The target was the bacterial large ribosomal subunit protein uL24: MRIHRGDMVQVMAGKDKGKKGKVLATHAADNRLVVEGVGIATCHIKKQGTTPGQIIKIEKPIHASNVMILDPESGKPTRIGIKMEGTKKVRVAKKSGKTL

The starting binder was a 125-residue nanobody: EVQLLESGGGEVQPGGSLRLSCAASGFTSTFSLSSWYRQAPGKQREWVSTITYYGRTYYAESVKGRFTISRDNAKNTLYLQMSSLRAEDTAVYYCAKIVLADSDPDELDPLGIYWGQGTLVTVKP

Residues are numbered sequentially along each chain, not by an antibody scheme. Every structure and outcome here was computed, and none was measured at the bench.

The site lay across several target strands and their loops. The binder's CDR2 set Tyr53, Tyr54, Arg56 and Tyr58 around the target's Val34 and the stretch from Lys57 to Pro61, where acidic Glu59 sat among nonpolar neighbors. CDR3 paired its backbone with target Thr42 and brought aspartates to the target's Lys15, Arg32 and Lys60. CDR1 reached target His27 and Pro61, while the framework met target Thr50, Thr51 and Gln54.

In round 1, the modeled complex suggested that changing the binder's Phe31 to Trp left binding much as it was at the start. This CDR1 residue still lay against target Pro61, and the larger ring also reached target His27. The added surface brought no clear benefit, so Phe31 stayed.

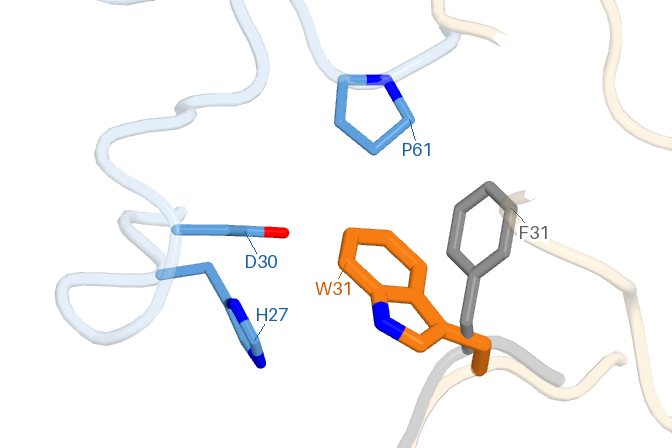
Phe31 to Trp, with the old side chain gray, the new one orange, and target His27, Asp30 and Pro61 blue. Here and below, any dashes link polar atoms that lie close in one sampled model; the description keeps to bonds found in a majority of the models.

The predicted outcome of round 2, Leu108 to Ile in CDR3, was a gain in binding. Isoleucine kept the backbone hydrogen bond with target Thr42 and the packing on target Ile58 and Lys60, and added target Ala41. Side chains branched at the beta carbon favor an extended backbone, which may have suited this pairing with a strand. The variant became the best design so far.

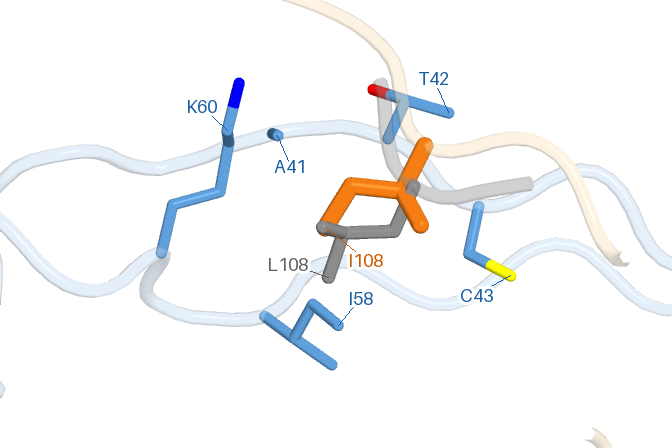
Leu108 to Ile beside target Ala41, Thr42, Ile58 and Lys60.

In a word, the prediction for round 3, Arg56 to His in CDR2, was worse. In the best design so far, arginine formed salt bridges with target Glu36 and Glu59. Histidine, shorter and mostly uncharged, rested on target Leu24 instead, probably a poor exchange for paired charges. Arg56 was kept.

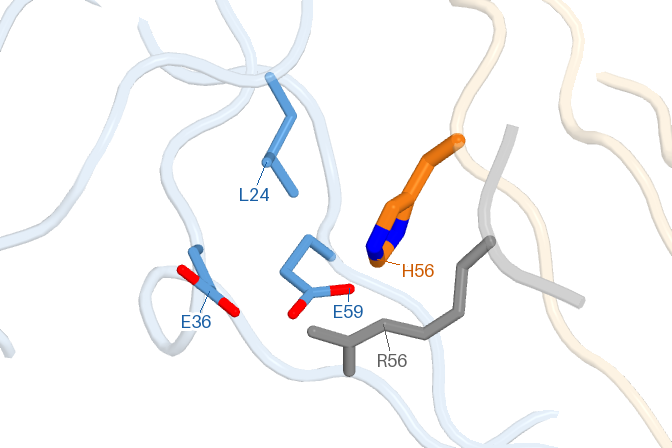
Arg56 to His with target Leu24, Glu36 and Glu59.

What Ile108 to Val did to predicted binding in round 4 was leave it about as it was. Valine held on to target Thr42, Ile58 and Lys60 while trading Ala41 for Cys43. Since valine is also beta-branched, that shape may have mattered more than the particular contact with target Ala41. Ile108 remained.

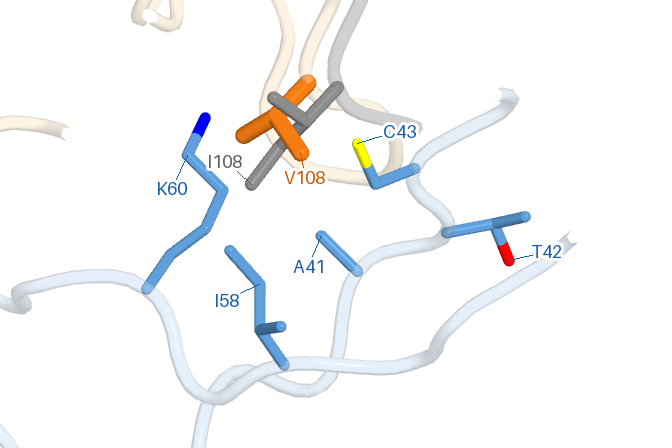
Ile108 to Val among target Ala41, Thr42, Cys43, Ile58 and Lys60.

The model for round 5 suggested that Pro110 to Asp in CDR3 made little difference to binding. Proline had rested along target Cys43, His44 and Ile45. Aspartate stayed on target Ile45 and added a backbone pairing with His44, plus hydrogen bonds and a salt bridge with Lys46. Elsewhere, binder Asp102 lost its salt bridge to target Arg32. Gains and losses may have canceled, and proline was retained.

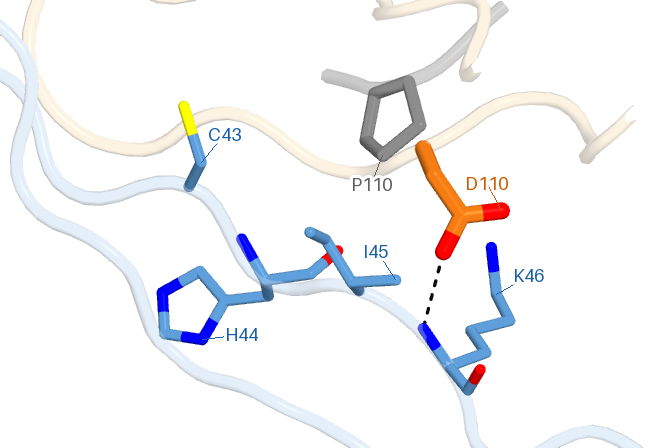
Pro110 to Asp alongside target Cys43, His44, Ile45 and Lys46.

The computed outcome of round 6, Tyr54 to Arg in CDR2, was a large loss of binding. Tyrosine had packed against target Leu24, Val34, Ile58 and Glu59, hydrogen bonding to the backbone and side chain of that glutamate. No reliable pose emerged with arginine, so its contacts could not be read, but a flexible, charged chain plausibly made a poor stand-in for the ring. The substitution was dropped.

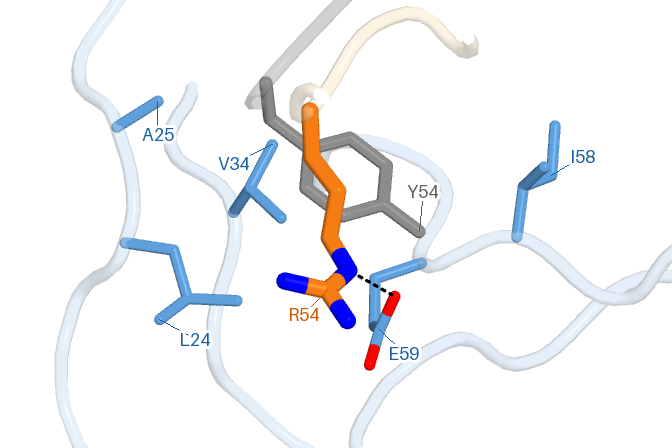
Tyr54 to Arg with target Leu24, Val34, Ile58 and Glu59.

The one-word prediction for round 7, Ile98 to Asp in CDR3, was worse. Either side chain only grazed target Ile45, so the direct contacts explained little. A charge may have been costly in nonpolar surroundings, and binder Pro110 also slipped off target His44. Ile98 stayed.

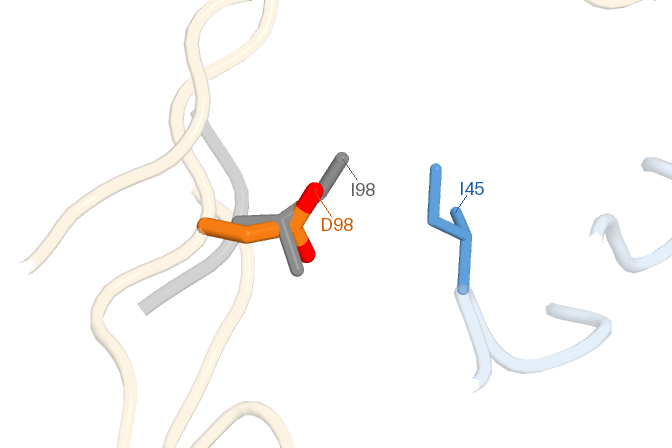
Ile98 to Asp near target Ile45.

In round 8, Asp104 to Glu in CDR3 left predicted binding essentially unchanged. The backbone at this position gave up its hydrogen bond to target Lys60, but that of binder Ser103 took it over. The loop seemed able to adjust, and Asp104 was kept.

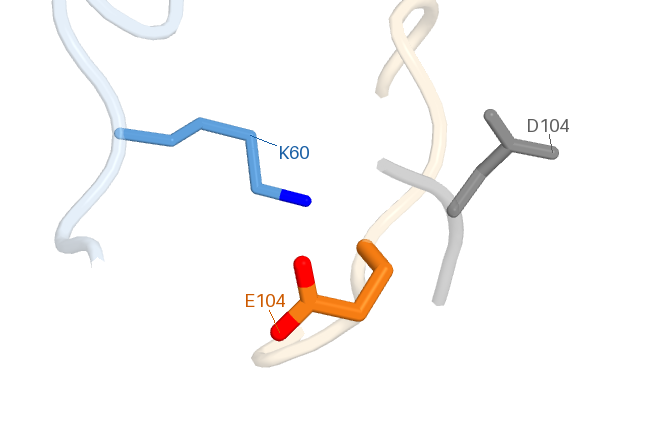
Asp104 to Glu near target Lys60, with the old binder laid onto the new pose.

The modeled complex in round 9 suggested that Tyr53 to Val in CDR2 loosened binding. Tyrosine had touched target His27, Val34 and Pro61 and hydrogen bonded to the backbone of Glu59. Valine, apparently too short, made no lasting contact, and neighboring binder Tyr54 lost its own hydrogen bonds to target Glu59. The variant was set aside.

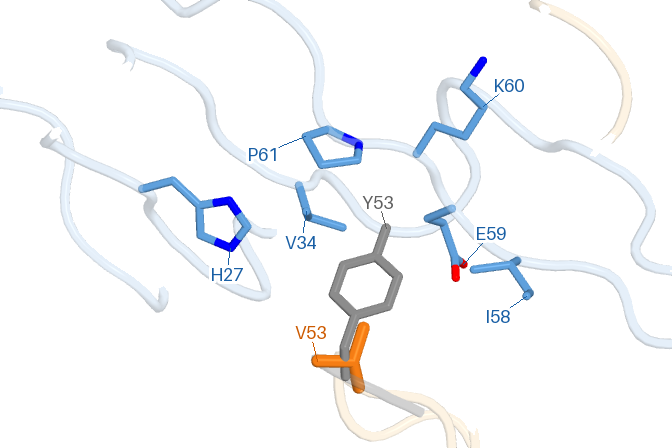
Tyr53 to Val with target His27, Val34, Glu59 and Pro61.

The outcome of round 10, Tyr53 to Trp, was a predicted gain in binding. Tryptophan gave up tyrosine's hydrogen bond and its contacts with target His27 and Val34, settling on target Ile58 and Pro61. Binder Thr50 also came to rest on target Ile56. The broad indole ring probably covered this nonpolar patch better, and Trp53 joined Ile108 in the best design so far.

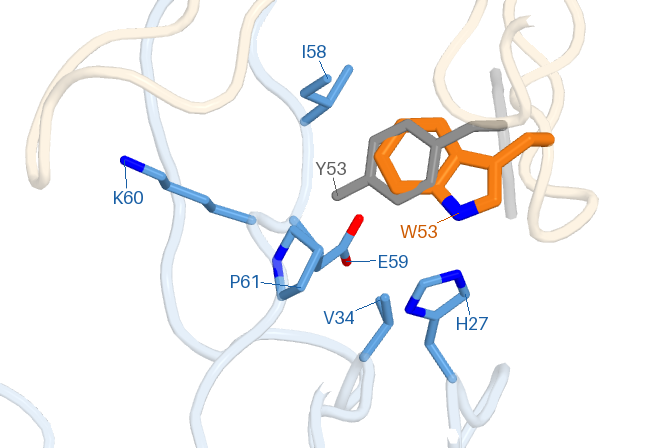
Tyr53 to Trp with target His27, Val34, Ile58, Glu59 and Pro61.

Summed up briefly, the prediction for round 11, Tyr54 to Phe, was far worse. The ring still packed on target Val34 and Glu59, exchanging Leu24 for Ala25, but the hydrogen bonds to target Glu59 were gone. Phenylalanine lacks only tyrosine's hydroxyl, which pointed to that group as an anchor. Tyr54 stayed.

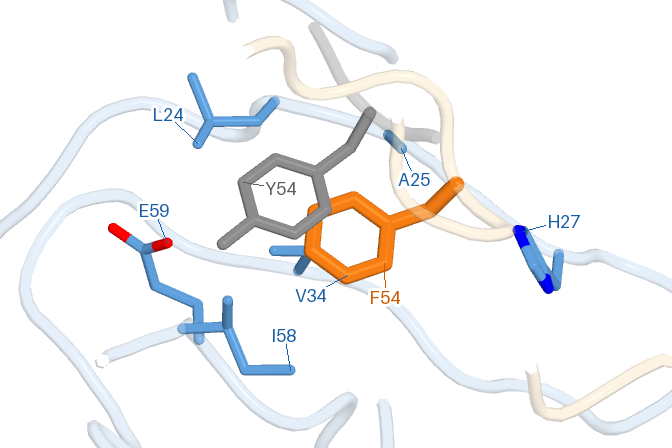
Tyr54 to Phe among target Leu24, Ala25, Val34 and Glu59.

What Tyr58 to Phe did in round 12 was leave modeled binding about level. This CDR2 residue lost its hydrogen bond to the backbone of target Lys57 and shifted its packing from target Ile56 to Ile58. Unlike the hydroxyl of binder Tyr54, this one appeared dispensable, though with nothing gained Tyr58 remained.

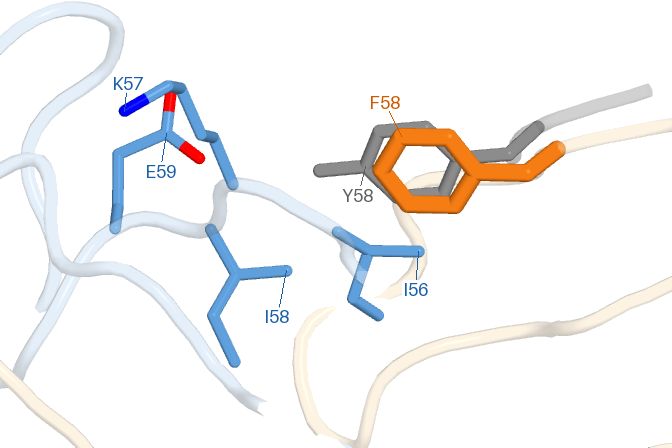
Tyr58 to Phe beside target Ile56, Lys57 and Ile58.

The model for round 13 indicated that Tyr58 to Leu weakened binding. Leucine kept neither the packing on target Ile56 nor the bond to Lys57, and found no stable replacement. Read alongside phenylalanine, this implied that an aromatic ring helped the position reach the target strand. Leucine was not carried forward.

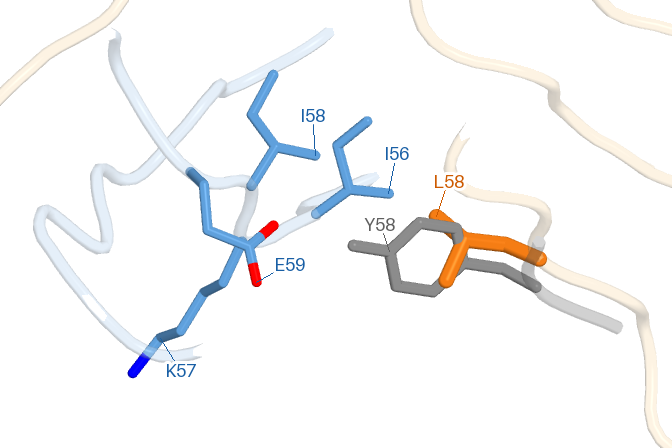
Tyr58 to Leu beside target Ile56, Lys57 and Ile58.

The computed result of round 14, Pro105 to Ser in CDR3, was stronger binding. Proline had only brushed target Lys15 and Lys60, whereas serine's backbone hydrogen bonded to Lys60. Binder Glu107 also gained a hydrogen bond to target His44, and binder Ile108 a backbone pairing with that same histidine. Removing proline's rigid ring may have let the loop settle along the strand. Ser105 entered the best design so far.

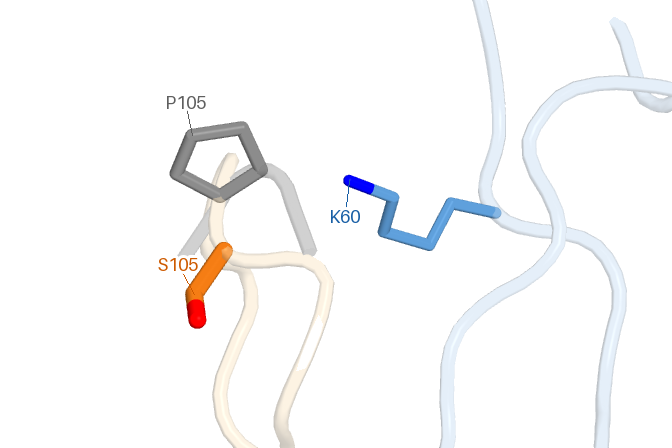
Pro105 to Ser near target Lys60.

In a word, round 15, Asp104 to Gly, was predicted to be neutral. Binder positions 104 and 105 lost their backbone hydrogen bonds to target Lys60, while binder Asp109 gained a salt bridge with target Lys46, perhaps in compensation. Asp104 stayed.

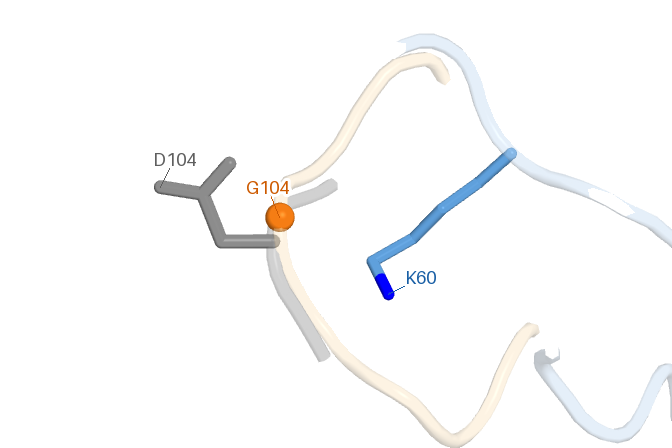
Asp104 to Gly near target Lys60.

What Leu33 to Gln did to predicted binding in round 16 was weaken it sharply. This CDR1 leucine had only skimmed target Cys43, Ile45, Ile56 and Ile58, and glutamine skimmed just Ile56 and Ile58. However, binder Thr50 and Tyr58 came off target Ile56, and binder Tyr37 off target Thr51. Leucine may have supported the surrounding nonpolar packing in a way a polar amide could not, and it was retained.

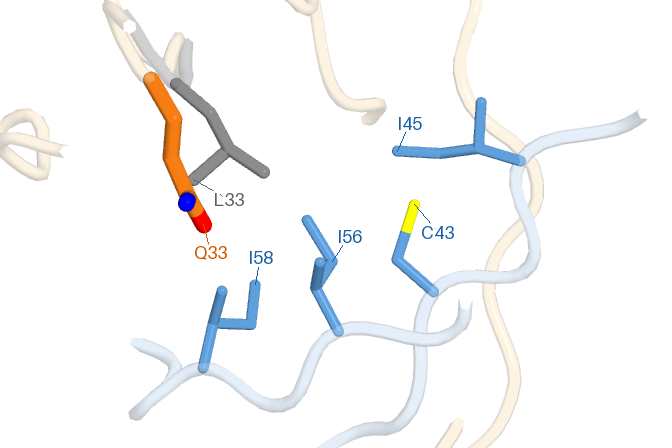
Leu33 to Gln with target Cys43, Ile45, Ile56 and Ile58.

The modeled complex in round 17 suggested that Pro110 to Val did not appreciably change binding. Of proline's target partners Cys43, His44 and Ile45, valine kept only Ile45, and binder Ile108 lost its pairing with target His44. New contacts from binder Trp53 to target His27 and binder Leu100 to target Cys43 may have made up the difference. Pro110 remained.

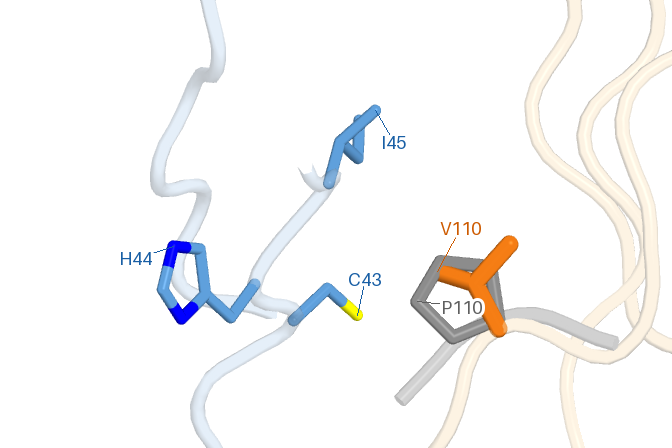
Pro110 to Val alongside target Cys43, His44 and Ile45.

The predicted outcome of round 18, Trp53 to Leu, was a large loss of binding. The packing on target Ile58 and Pro61 vanished, with no steady contact in its place. As with valine here, binder Tyr54 lost its hydrogen bonds to target Glu59, suggesting that a large ring also held its neighbor in position. Trp53 was kept.

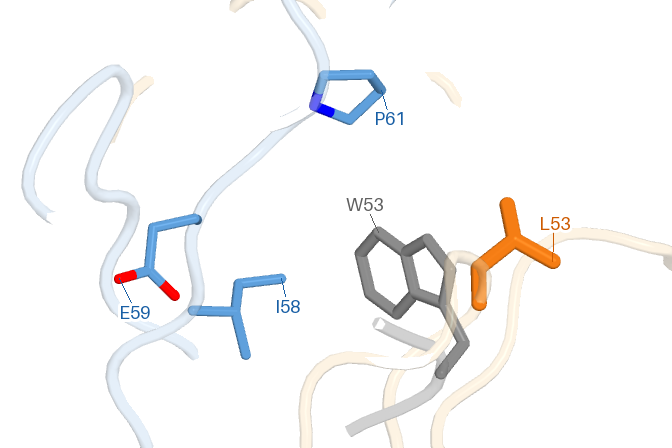
Trp53 to Leu with target Ile58, Glu59 and Pro61.

The one-word prediction for round 19, Asp104 to Ser, was neutral. Serine preserved the hydrogen bond to target Lys60, which came from the binder's backbone and so presumably needed no acidic side chain. Asp104 stayed.

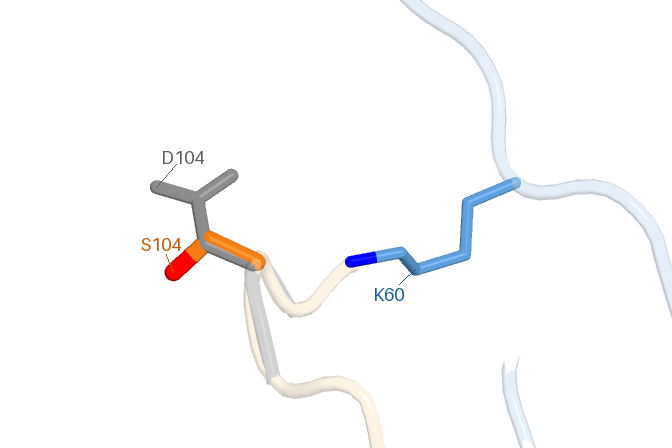
Asp104 to Ser near target Lys60.

The best design overall combined Tyr53 to Trp, Pro105 to Ser and Leu108 to Ile. It had a confidently modeled interface and was predicted to bind far better than the start.

Its sequence was: EVQLLESGGGEVQPGGSLRLSCAASGFTSTFSLSSWYRQAPGKQREWVSTITWYGRTYYAESVKGRFTISRDNAKNTLYLQMSSLRAEDTAVYYCAKIVLADSDSDEIDPLGIYWGQGTLVTVKP

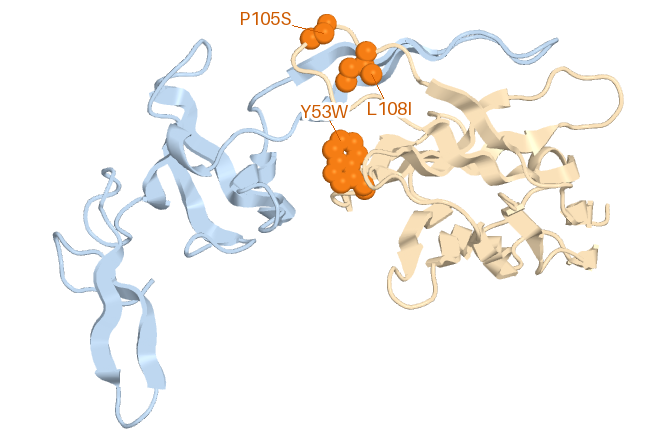
The whole final complex, with the target pale blue, the binder pale orange and the side chains that differ from the start as orange spheres.

For this target, the predictions favored an aromatic CDR2 gathered around target Glu59. Binder position 54 needed tyrosine, hydroxyl included. Position 53 did best with tryptophan over target Ile58 and Pro61, position 56 with arginine bridging target Glu36 and Glu59, and position 58 with tyrosine or phenylalanine. In CDR3, the models favored backbone pairing with target Thr42 and His44, apparently helped by a beta-branched residue at binder position 108 and serine in place of proline at 105. Binder positions 31, 104 and 110 tolerated the substitutions tried without improving.

The predictions argued against aliphatic replacements for the binder's rings at 53 and 58, against phenylalanine or arginine at 54, and against histidine at 56. They also favored keeping binder Leu33 and Ile98 nonpolar, however lightly those side chains touched the target.